# Side-chain substitutions in a minibinder against a DUF6017 protein

The starting design is a helical minibinder of 94 residues that rests mainly its first and fourth helices against the target, a DUF6017 domain-containing protein from Eubacteriales.

Target sequence: MNDTESLPFTSFRGSQKRESKRNDAERRSQYRELIMENISYDVLLLDLPYDKEIVEEILELIVDTVCTTKETVRISGDDKPAEVVRSRFLKLDSEHIRFVVSCMKENTTKIKNIRQYLLATLYNASLTMTSYYAALVQHDMAEGRI

Starting binder sequence: MSRSERLFKLLEKLMITFMGILAAIENDDEEYLEELQEKFKEQAEEFIEELEDDDDDIDEIVEYAEEIATSGNSETLQKFIKKAVKAILKVKSN

A model of the two together, with the target as the first chain:
């Protein structure tokens, strides 16, 4: 029936496009809520009151990256499989975000492409910070600090 | 500050300097890149001296640090950090 229907083509296509766009927005909203929980977004905004704009930009970049329909994500001139980047970005926590903010504040060079810089820094934090913090926790436990 | 605490802080500085190297590469800022590559090498030398370890693990850590400074390779940084934290955890209580 739908394939043979000759009714106003514009009306039919417009309706399907509008519903597909609505479904994409709902999926993005669900990921945004999940990522906000994973990074403790509301706590970050309270703890970093002078860095709210960059924290918000980091959140949206993570959501955009996780929600990509492309097969790859370009990071530091290299095309990474989107599924790998998505998996790593879904595991980011507040300590990763705090580290990235610290890196932004420590750099004195003018950043020409801030989204590419943040993408690279987030990806690298996902590679290195887990091992670093795991070791730091193990050390603090051995010292009796926690 | 304990020796292990100093080593962990040096590692944090190395990671921050590496992110600066990435920024300099992204900006095509050759002068800043050379400055940060030298800074990374100096911080790595300080880390290696603080470890005071002359076994094969030290040689590998030195090789990774030199490669990272010149290449900006993220996977090499990951290998470096994994080796470095294992080395710190072996440091005797000071």
């Amino acid at each position: 029936m739908n394939d043979t229907e000759s009714l106003p083509f514009t009306s039919f296509r417009g309706s399907q496009k509008r519903e597909s766009k609505r479904n994409d927005a709902e999926r993005r909203s669900q990921y945004r809520e999940l990522i906000m929980e994973n990074i403790s977004y509301d706590v970050l905004l309270l703890d970093l009151p002078y860095d709210k704009e960059i924290v918000e930009e980091i959140l949206e970049l993570i959501v955009d990256t996780v929600c990509t329909t492309k097969e790859t994500v370009r990071i530091s001139g290299d095309d990474k499989p989107a599924e790998v980047v998505r998996s790593r970005f879904l595991k980011l926590d507040s300590e990763h975000i705090r580290f990235v903010v610290s890196c932004m504040k420590e750099n004195t060079t003018k950043i020409k492409n801030i989204r590419q810089y943040l993408l690279a820094t987030l990806y690298n934090a996902s590679l290195t910070m887990t091992s670093y913090y795991a070791a730091l926790v193990q050390h603090d436990m051995a010292e009796g600090r926690i | 500050m304990s020796r292990s605490e100093r080593l962990f802080k040096l590692l944090e500085k190395l990671m921050i300097t590496f992110m600066g190297i990435l920024a300099a590469i992204e900006n095509d800022d050759e002068e800043y890149l050379e400055e940060l590559q030298e800074k990374f090498k100096e911080q790595a030398e300080e880390f290696i001296e603080e470890l005071e370890d002359d076994d094969d693990d030290i040689d590998e850590i030195v090789e990774y640090a030199e490669e990272i400074a010149t290449s900006g390779n993220s996977e090499t940084l990951q290998k470096f950090i994994k080796k470095a934290v294992k080395a710190i955890l072996k440091v005797k209580s000071n």

All structures and outcomes here are computed predictions, and none has been tested experimentally.

On the binder's first helix, F8, L11 and M15 gather around target Y132, while N27 reaches the target loop from T109 to K112. On its fourth helix, L77 and I81 meet target T128, and V85 and L89 meet target A135. Each variant makes one substitution in the parent sequence, meaning the best binder design up to that point.

1. Binder M19, on the first helix, lies against target F99, C103, T121 and N124. Would M19S make the design worse at binding the target, or better? Better, by prediction, and the variant becomes the parent sequence. Serine still touches target C103 and forms hydrogen bonds with N107 and Y117, although binder N27 loses some of its hold on the target loop. A small polar side chain may suit this spot because it can pair with polar groups that methionine leaves unused.

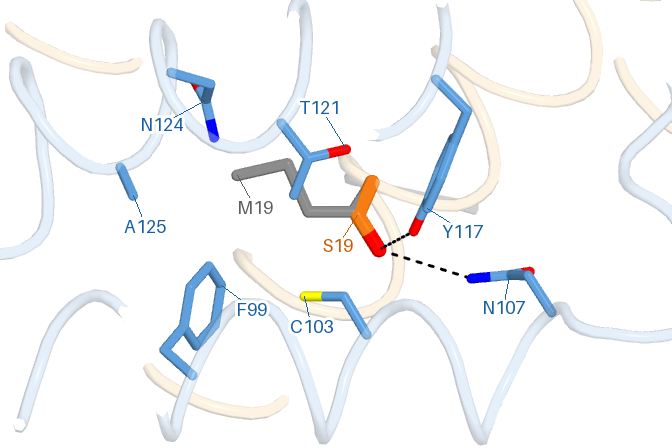
M19S is shown with the old side chain in gray, the new one in orange, and target residues including F99, C103, N107 and Y117 in blue. Here and below, any dashes link polar atoms that lie close in one sampled model; the description keeps to bonds found in a majority of the models.

2. S19V replaces the serine that touches target C103 and bonds to N107 and Y117. Does this variant bind less well than the parent sequence? Yes, it is predicted to bind less well, so S19 stays. Valine contacts target F99, C103, Y117 and T121, but its side chain cannot form hydrogen bonds. The added nonpolar contact apparently does not repay the loss of the hydroxyl.

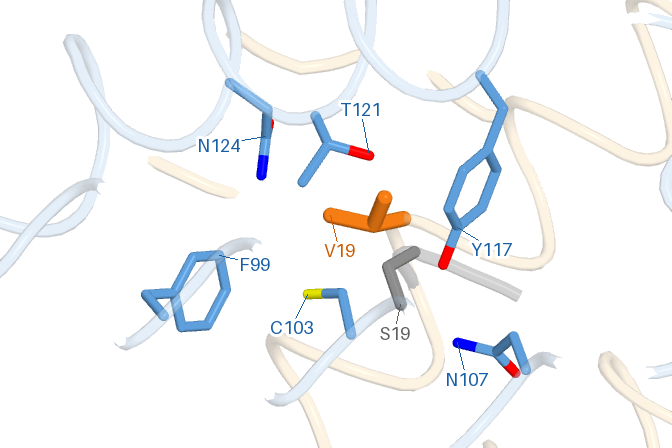
S19V is shown among target F99, C103, N107, Y117 and T121.

3. Binder F18, on the first helix, leans on target N124. Would you keep the F18L variant or drop it? Drop it; predicted binding suffers. Leucine finds no lasting contact with the target, and hydrogen bonds from binder S19, N27 and Q78 disappear. The aromatic ring probably supplies a reach or breadth that leucine lacks.

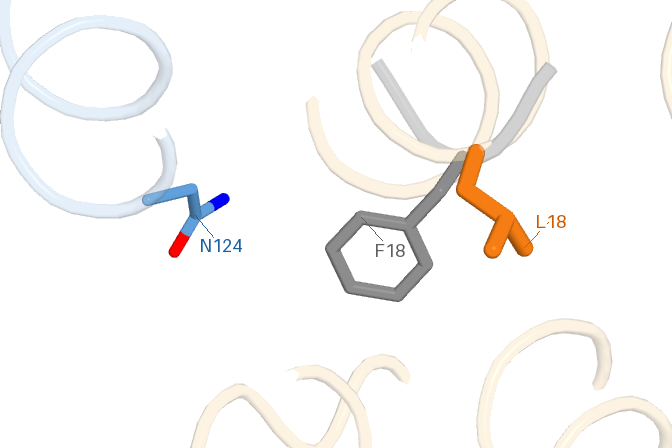
F18L is shown beside target N124.

4. S19L puts leucine where serine meets target C103, N107 and Y117. Would it hurt how the binder sticks to the target? Yes, it is predicted to hurt badly, and serine is retained. Leucine lies against target F99, C103 and T121, without serine's hydrogen bonds. Methionine, valine and leucine all trail serine, which suggests that small size and a hydroxyl matter more here than hydrophobic surface.

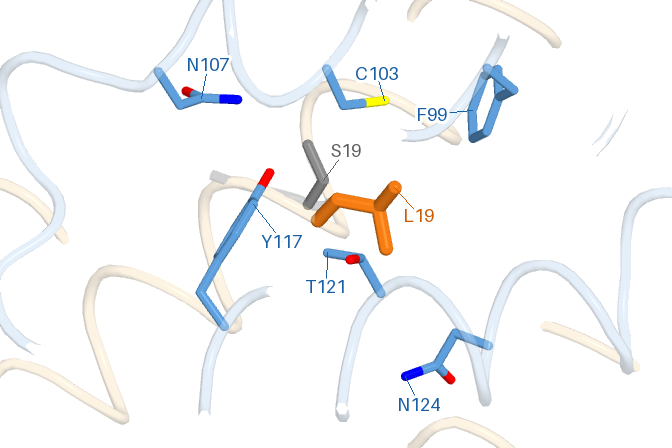
S19L is shown with target F99, C103, N107, Y117 and T121.

5. Binder L11, on the first helix, sits against target Y132. Would L11W weaken binding or strengthen it? It is predicted to weaken it greatly, so L11 remains. Tryptophan still touches target Y132, but binder M15 loses contact with target M129 and Y132, and binder L89 with target A135. The large ring seems to disturb the fit of the side chains around it.

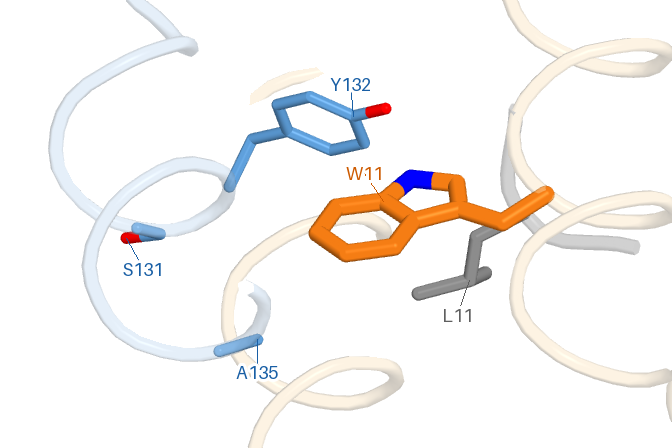
L11W is shown near target S131, Y132 and A135.

6. Binder E26, on the first helix, only grazes target S76 and Q116. Does the E26F variant bind less well than the parent sequence? No, about as well in the prediction, and the parent sequence is unchanged. Phenylalanine spreads across target S76, Q116, Y117 and A120, while binder F18 comes away from target N124. The gain and loss may cancel, or this position may simply contribute little.

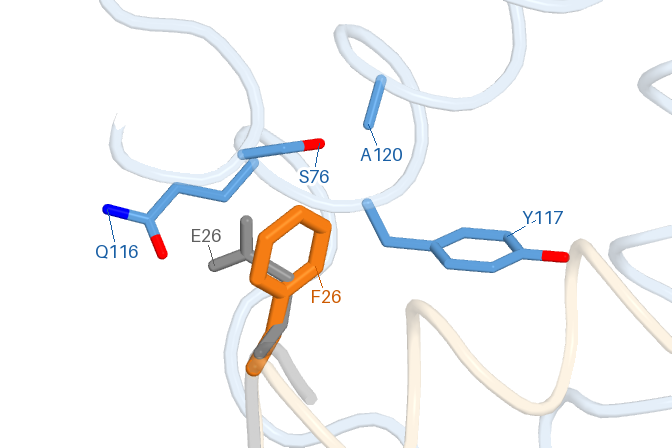
E26F is shown with target S76, Q116, Y117 and A120.

7. Binder E12, also on the first helix, makes only faint contact with target Y132. Is the E12Y variant one to keep or to drop? Keep it; computed binding improves, and the parent sequence now carries M19S+E12Y. Tyrosine settles against target F99 and Y132, while binder I16 gains contact with target S102 and binder N27 with target I111. An aromatic ring plausibly suits these two aromatic neighbors better than a charged carboxylate does.

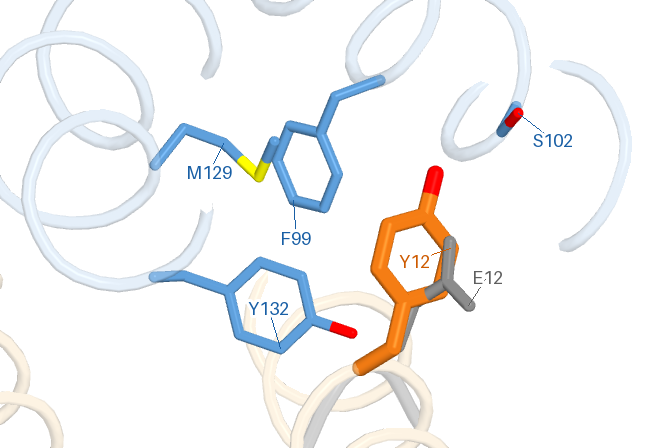
E12Y is shown among target F99, S102, M129 and Y132.

8. L11K exchanges the leucine resting on target Y132 for lysine. Would that harm the binder's grip? Yes, severe harm is predicted, and the substitution is discarded. Lysine has no stable target contact, and binder F8 loses both its backbone hydrogen bond to target Y132 and its contact with A135. Taken with the tryptophan result, this suggests that position 11 needs a side chain that is both nonpolar and moderate in size.

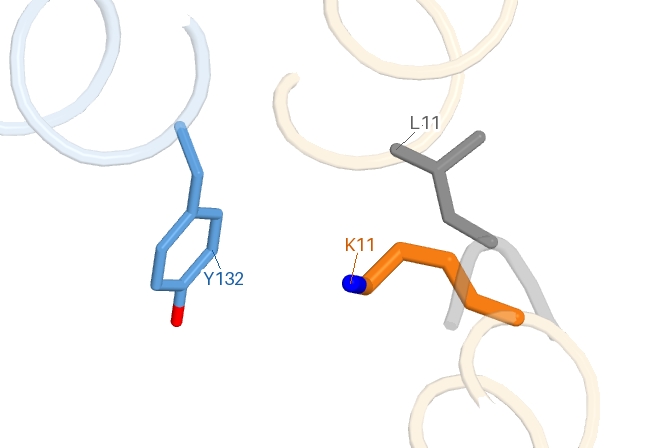
L11K is shown beside target Y132.

9. Binder I81, on the fourth helix, presses against target T128. Would I81K make binding worse or better? Far worse, as predicted, so I81 stays. The variant cannot be placed on the target with confidence, which leaves its contacts unknown. One possible cause is the cost of burying a charge where a hydrophobic side chain sat.

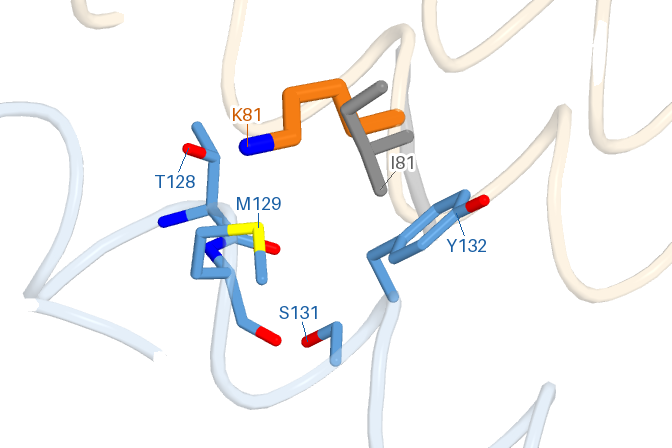
I81K, laid onto the parent sequence's pose, is shown with target T128, M129, S131 and Y132.

10. Binder Q78, on the fourth helix, touches target L127 and forms a hydrogen bond to its backbone. Does the Q78H variant bind more weakly than the parent sequence? No, it is expected to bind about as well, and Q78 is left in place. Histidine keeps the contact with target L127 but lacks the hydrogen bond, which suggests that this bond adds little.

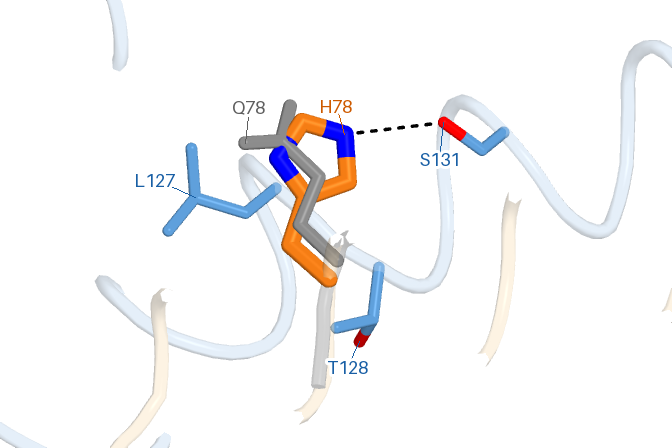
Q78H is shown near target L127, T128 and S131.

11. Q78I places a nonpolar side chain where glutamine touches and bonds to target L127. Would you keep this variant or drop it? Either would do; predicted binding hardly shifts, and the parent sequence stands. Isoleucine also rests on target L127, though binder F18, E26 and E75 each lose an interaction. Three quite different side chains reach that target leucine, which may explain the tolerance.

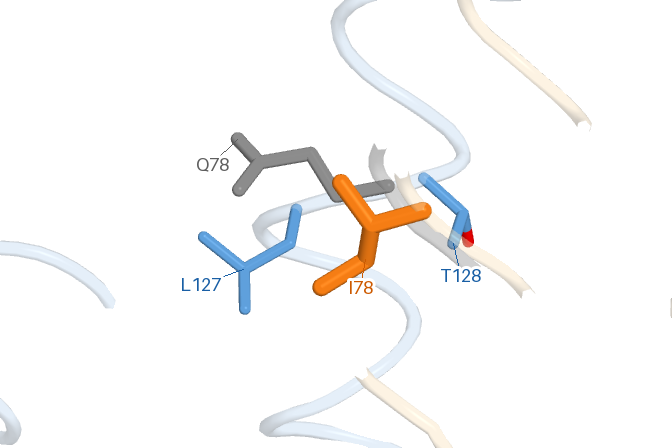
Q78I is shown beside target L127 and T128.

12. In the current parent sequence, binder E26 lies against target Q116. Would E26D hurt how the binder sticks? No, the prediction shows no real effect, and E26 is retained. The shorter aspartate only brushes target S76, Q116 and Y117, and binder N27 and E75 give up some contacts. Glutamate's extra reach appears dispensable.

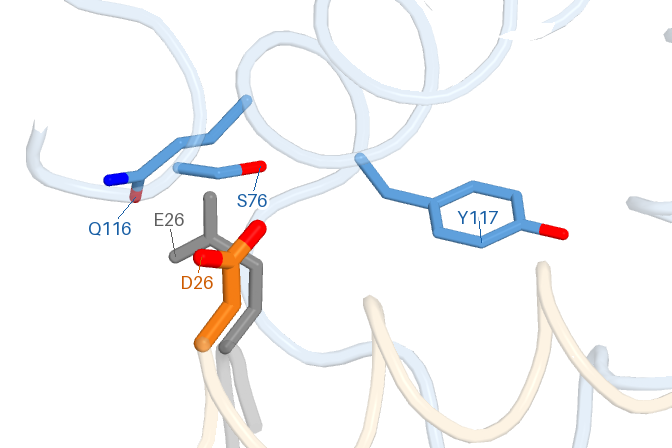
E26D is shown with target S76, Q116 and Y117.

13. E26Q removes the charge from that same glutamate beside target Q116. Would binding be worse or better? Neither, as modelled, so the substitution is not carried forward. Glutamine still touches target Q116 and adds a hydrogen bond to its backbone, while binder N27 parts from target I111. The new bond may do little more than replace one with water, and charge seems unimportant here.

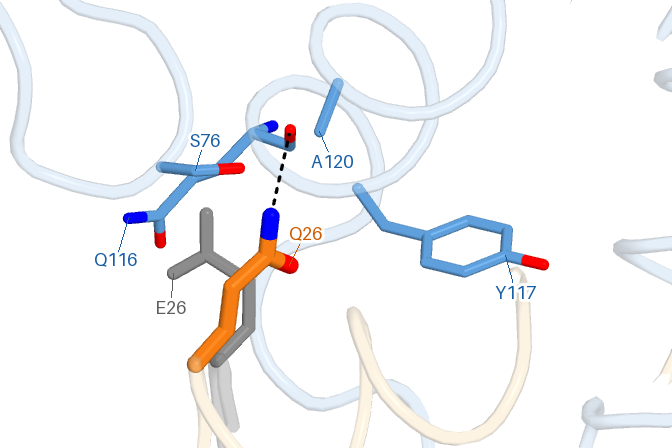
E26Q is shown among target S76, Q116, Y117 and A120.

14. Binder L22, on the first helix, contacts target A120. Does the L22N variant bind less well than the parent sequence? No, its predicted binding is much the same, and L22 stays. Asparagine only skims target N124, and binder S4, I16 and F18 each lose an interaction. The contacts do not explain why these losses cost so little.

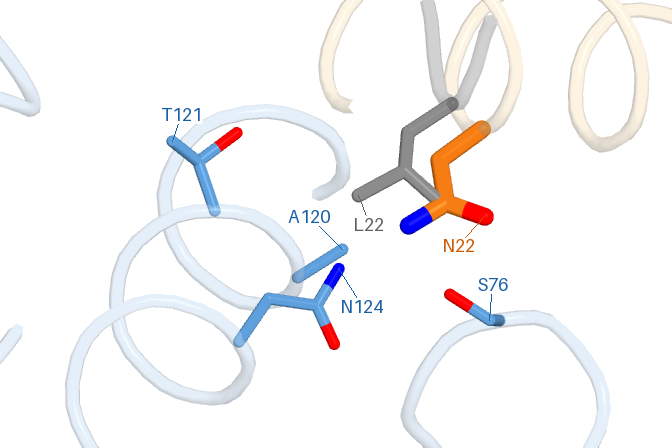
L22N is shown with target S76, A120, T121 and N124.

15. Binder I16, on the first helix, nestles against target F99, S102, C103 and E106. Should the I16V variant be kept or dropped? Either way, computed binding is about level, and the parent sequence keeps I16. Valine, one carbon smaller, holds on to target C103 and E106. That reduced contact seems to be enough.

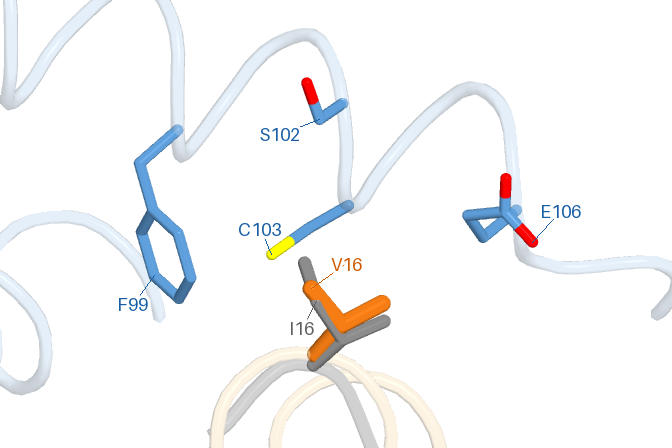
I16V is shown near target F99, S102, C103 and E106.

16. Binder G20, on the first helix, is scarcely in contact with target N107. Would G20I hurt the binder's hold on the target? Yes, it is predicted to hurt a great deal, so glycine remains. Isoleucine reaches target C103, N107 and Y117, but binder F18, S19 and L22 lose their contacts with target N124, C103 and A120, respectively. The added bulk probably keeps this stretch of helix from seating as it did.

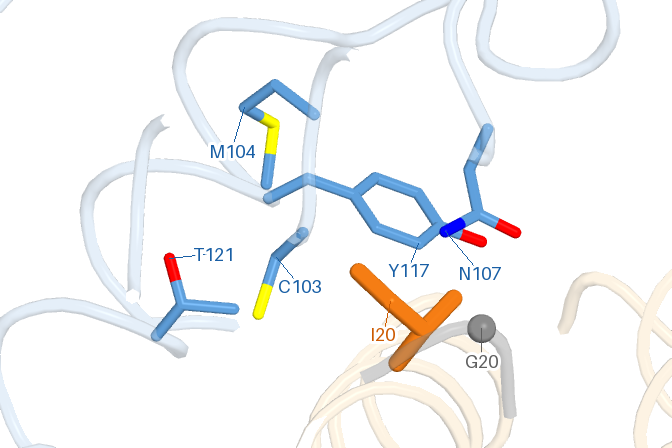
G20I is shown among target C103, M104, N107, Y117 and T121.

17. Binder L77, on the fourth helix, rests on target T128. Would L77Q make the design a worse binder or a better one? Much worse, by prediction, and L77 is kept. Glutamine forms a hydrogen bond with target N124, and the binder shifts position. Binder Y12 now meets target H96, while binder F8 loses its backbone hydrogen bond to target Y132 and its contact with A135. Leucine's nonpolar contact likely helps set the alignment of the whole interface.

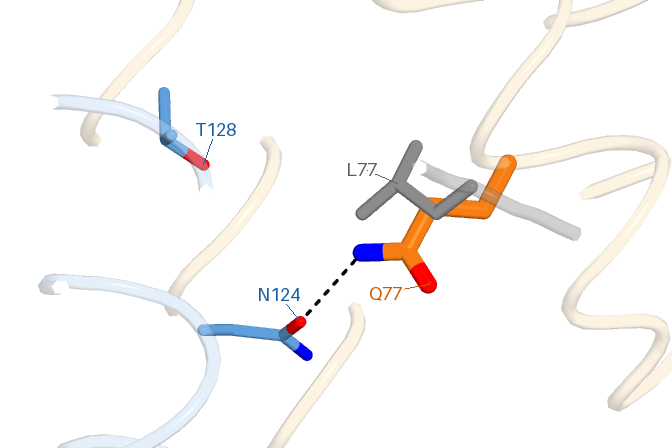
L77Q is shown beside target N124 and T128.

The best design overall is M19S+E12Y. It is predicted to bind better than the starting design, and its interface is modelled with confidence.

Final binder sequence: MSRSERLFKLLYKLMITFSGILAAIENDDEEYLEELQEKFKEQAEEFIEELEDDDDDIDEIVEYAEEIATSGNSETLQKFIKKAVKAILKVKSN

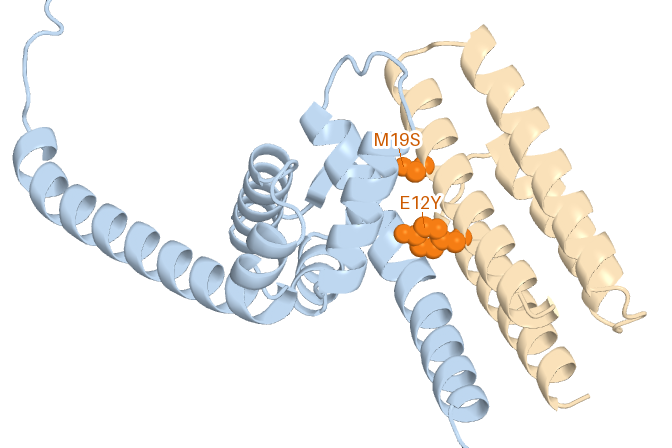
The whole final complex is shown with the target in pale blue, the binder in pale orange and the side chains of M19S+E12Y as orange spheres.

For this target, the predictions favor a closely fitted hydrophobic face across the binder's first and fourth helices. Binder F8, L11, Y12 and M15 surround target Y132, with the last two also reaching target F99. Position 12 does better with tyrosine than with glutamate, and position 11 favors a medium-sized nonpolar residue. Binder L77 and I81 appear to need hydrophobic side chains against target T128, and position 18 prefers phenylalanine to leucine beside target N124. The roles of binder F8 and M15 are inferred from contacts alone, since neither is varied.

Near target C103, N107 and Y117, the predictions favor small binder residues: serine at 19, whose hydrogen bond to target Y117 persists in the final design, and glycine at 20. Binder positions 16, 22, 26 and 78 accept the substitutions tried without clear gain or loss, so an extra contact or hydrogen bond is no promise of stronger predicted binding. The changes to avoid in the binder are larger nonpolar side chains at 19 or 20, a bulky ring at 11, loss of the ring at 18, and polar or charged residues at 11, 77 or 81.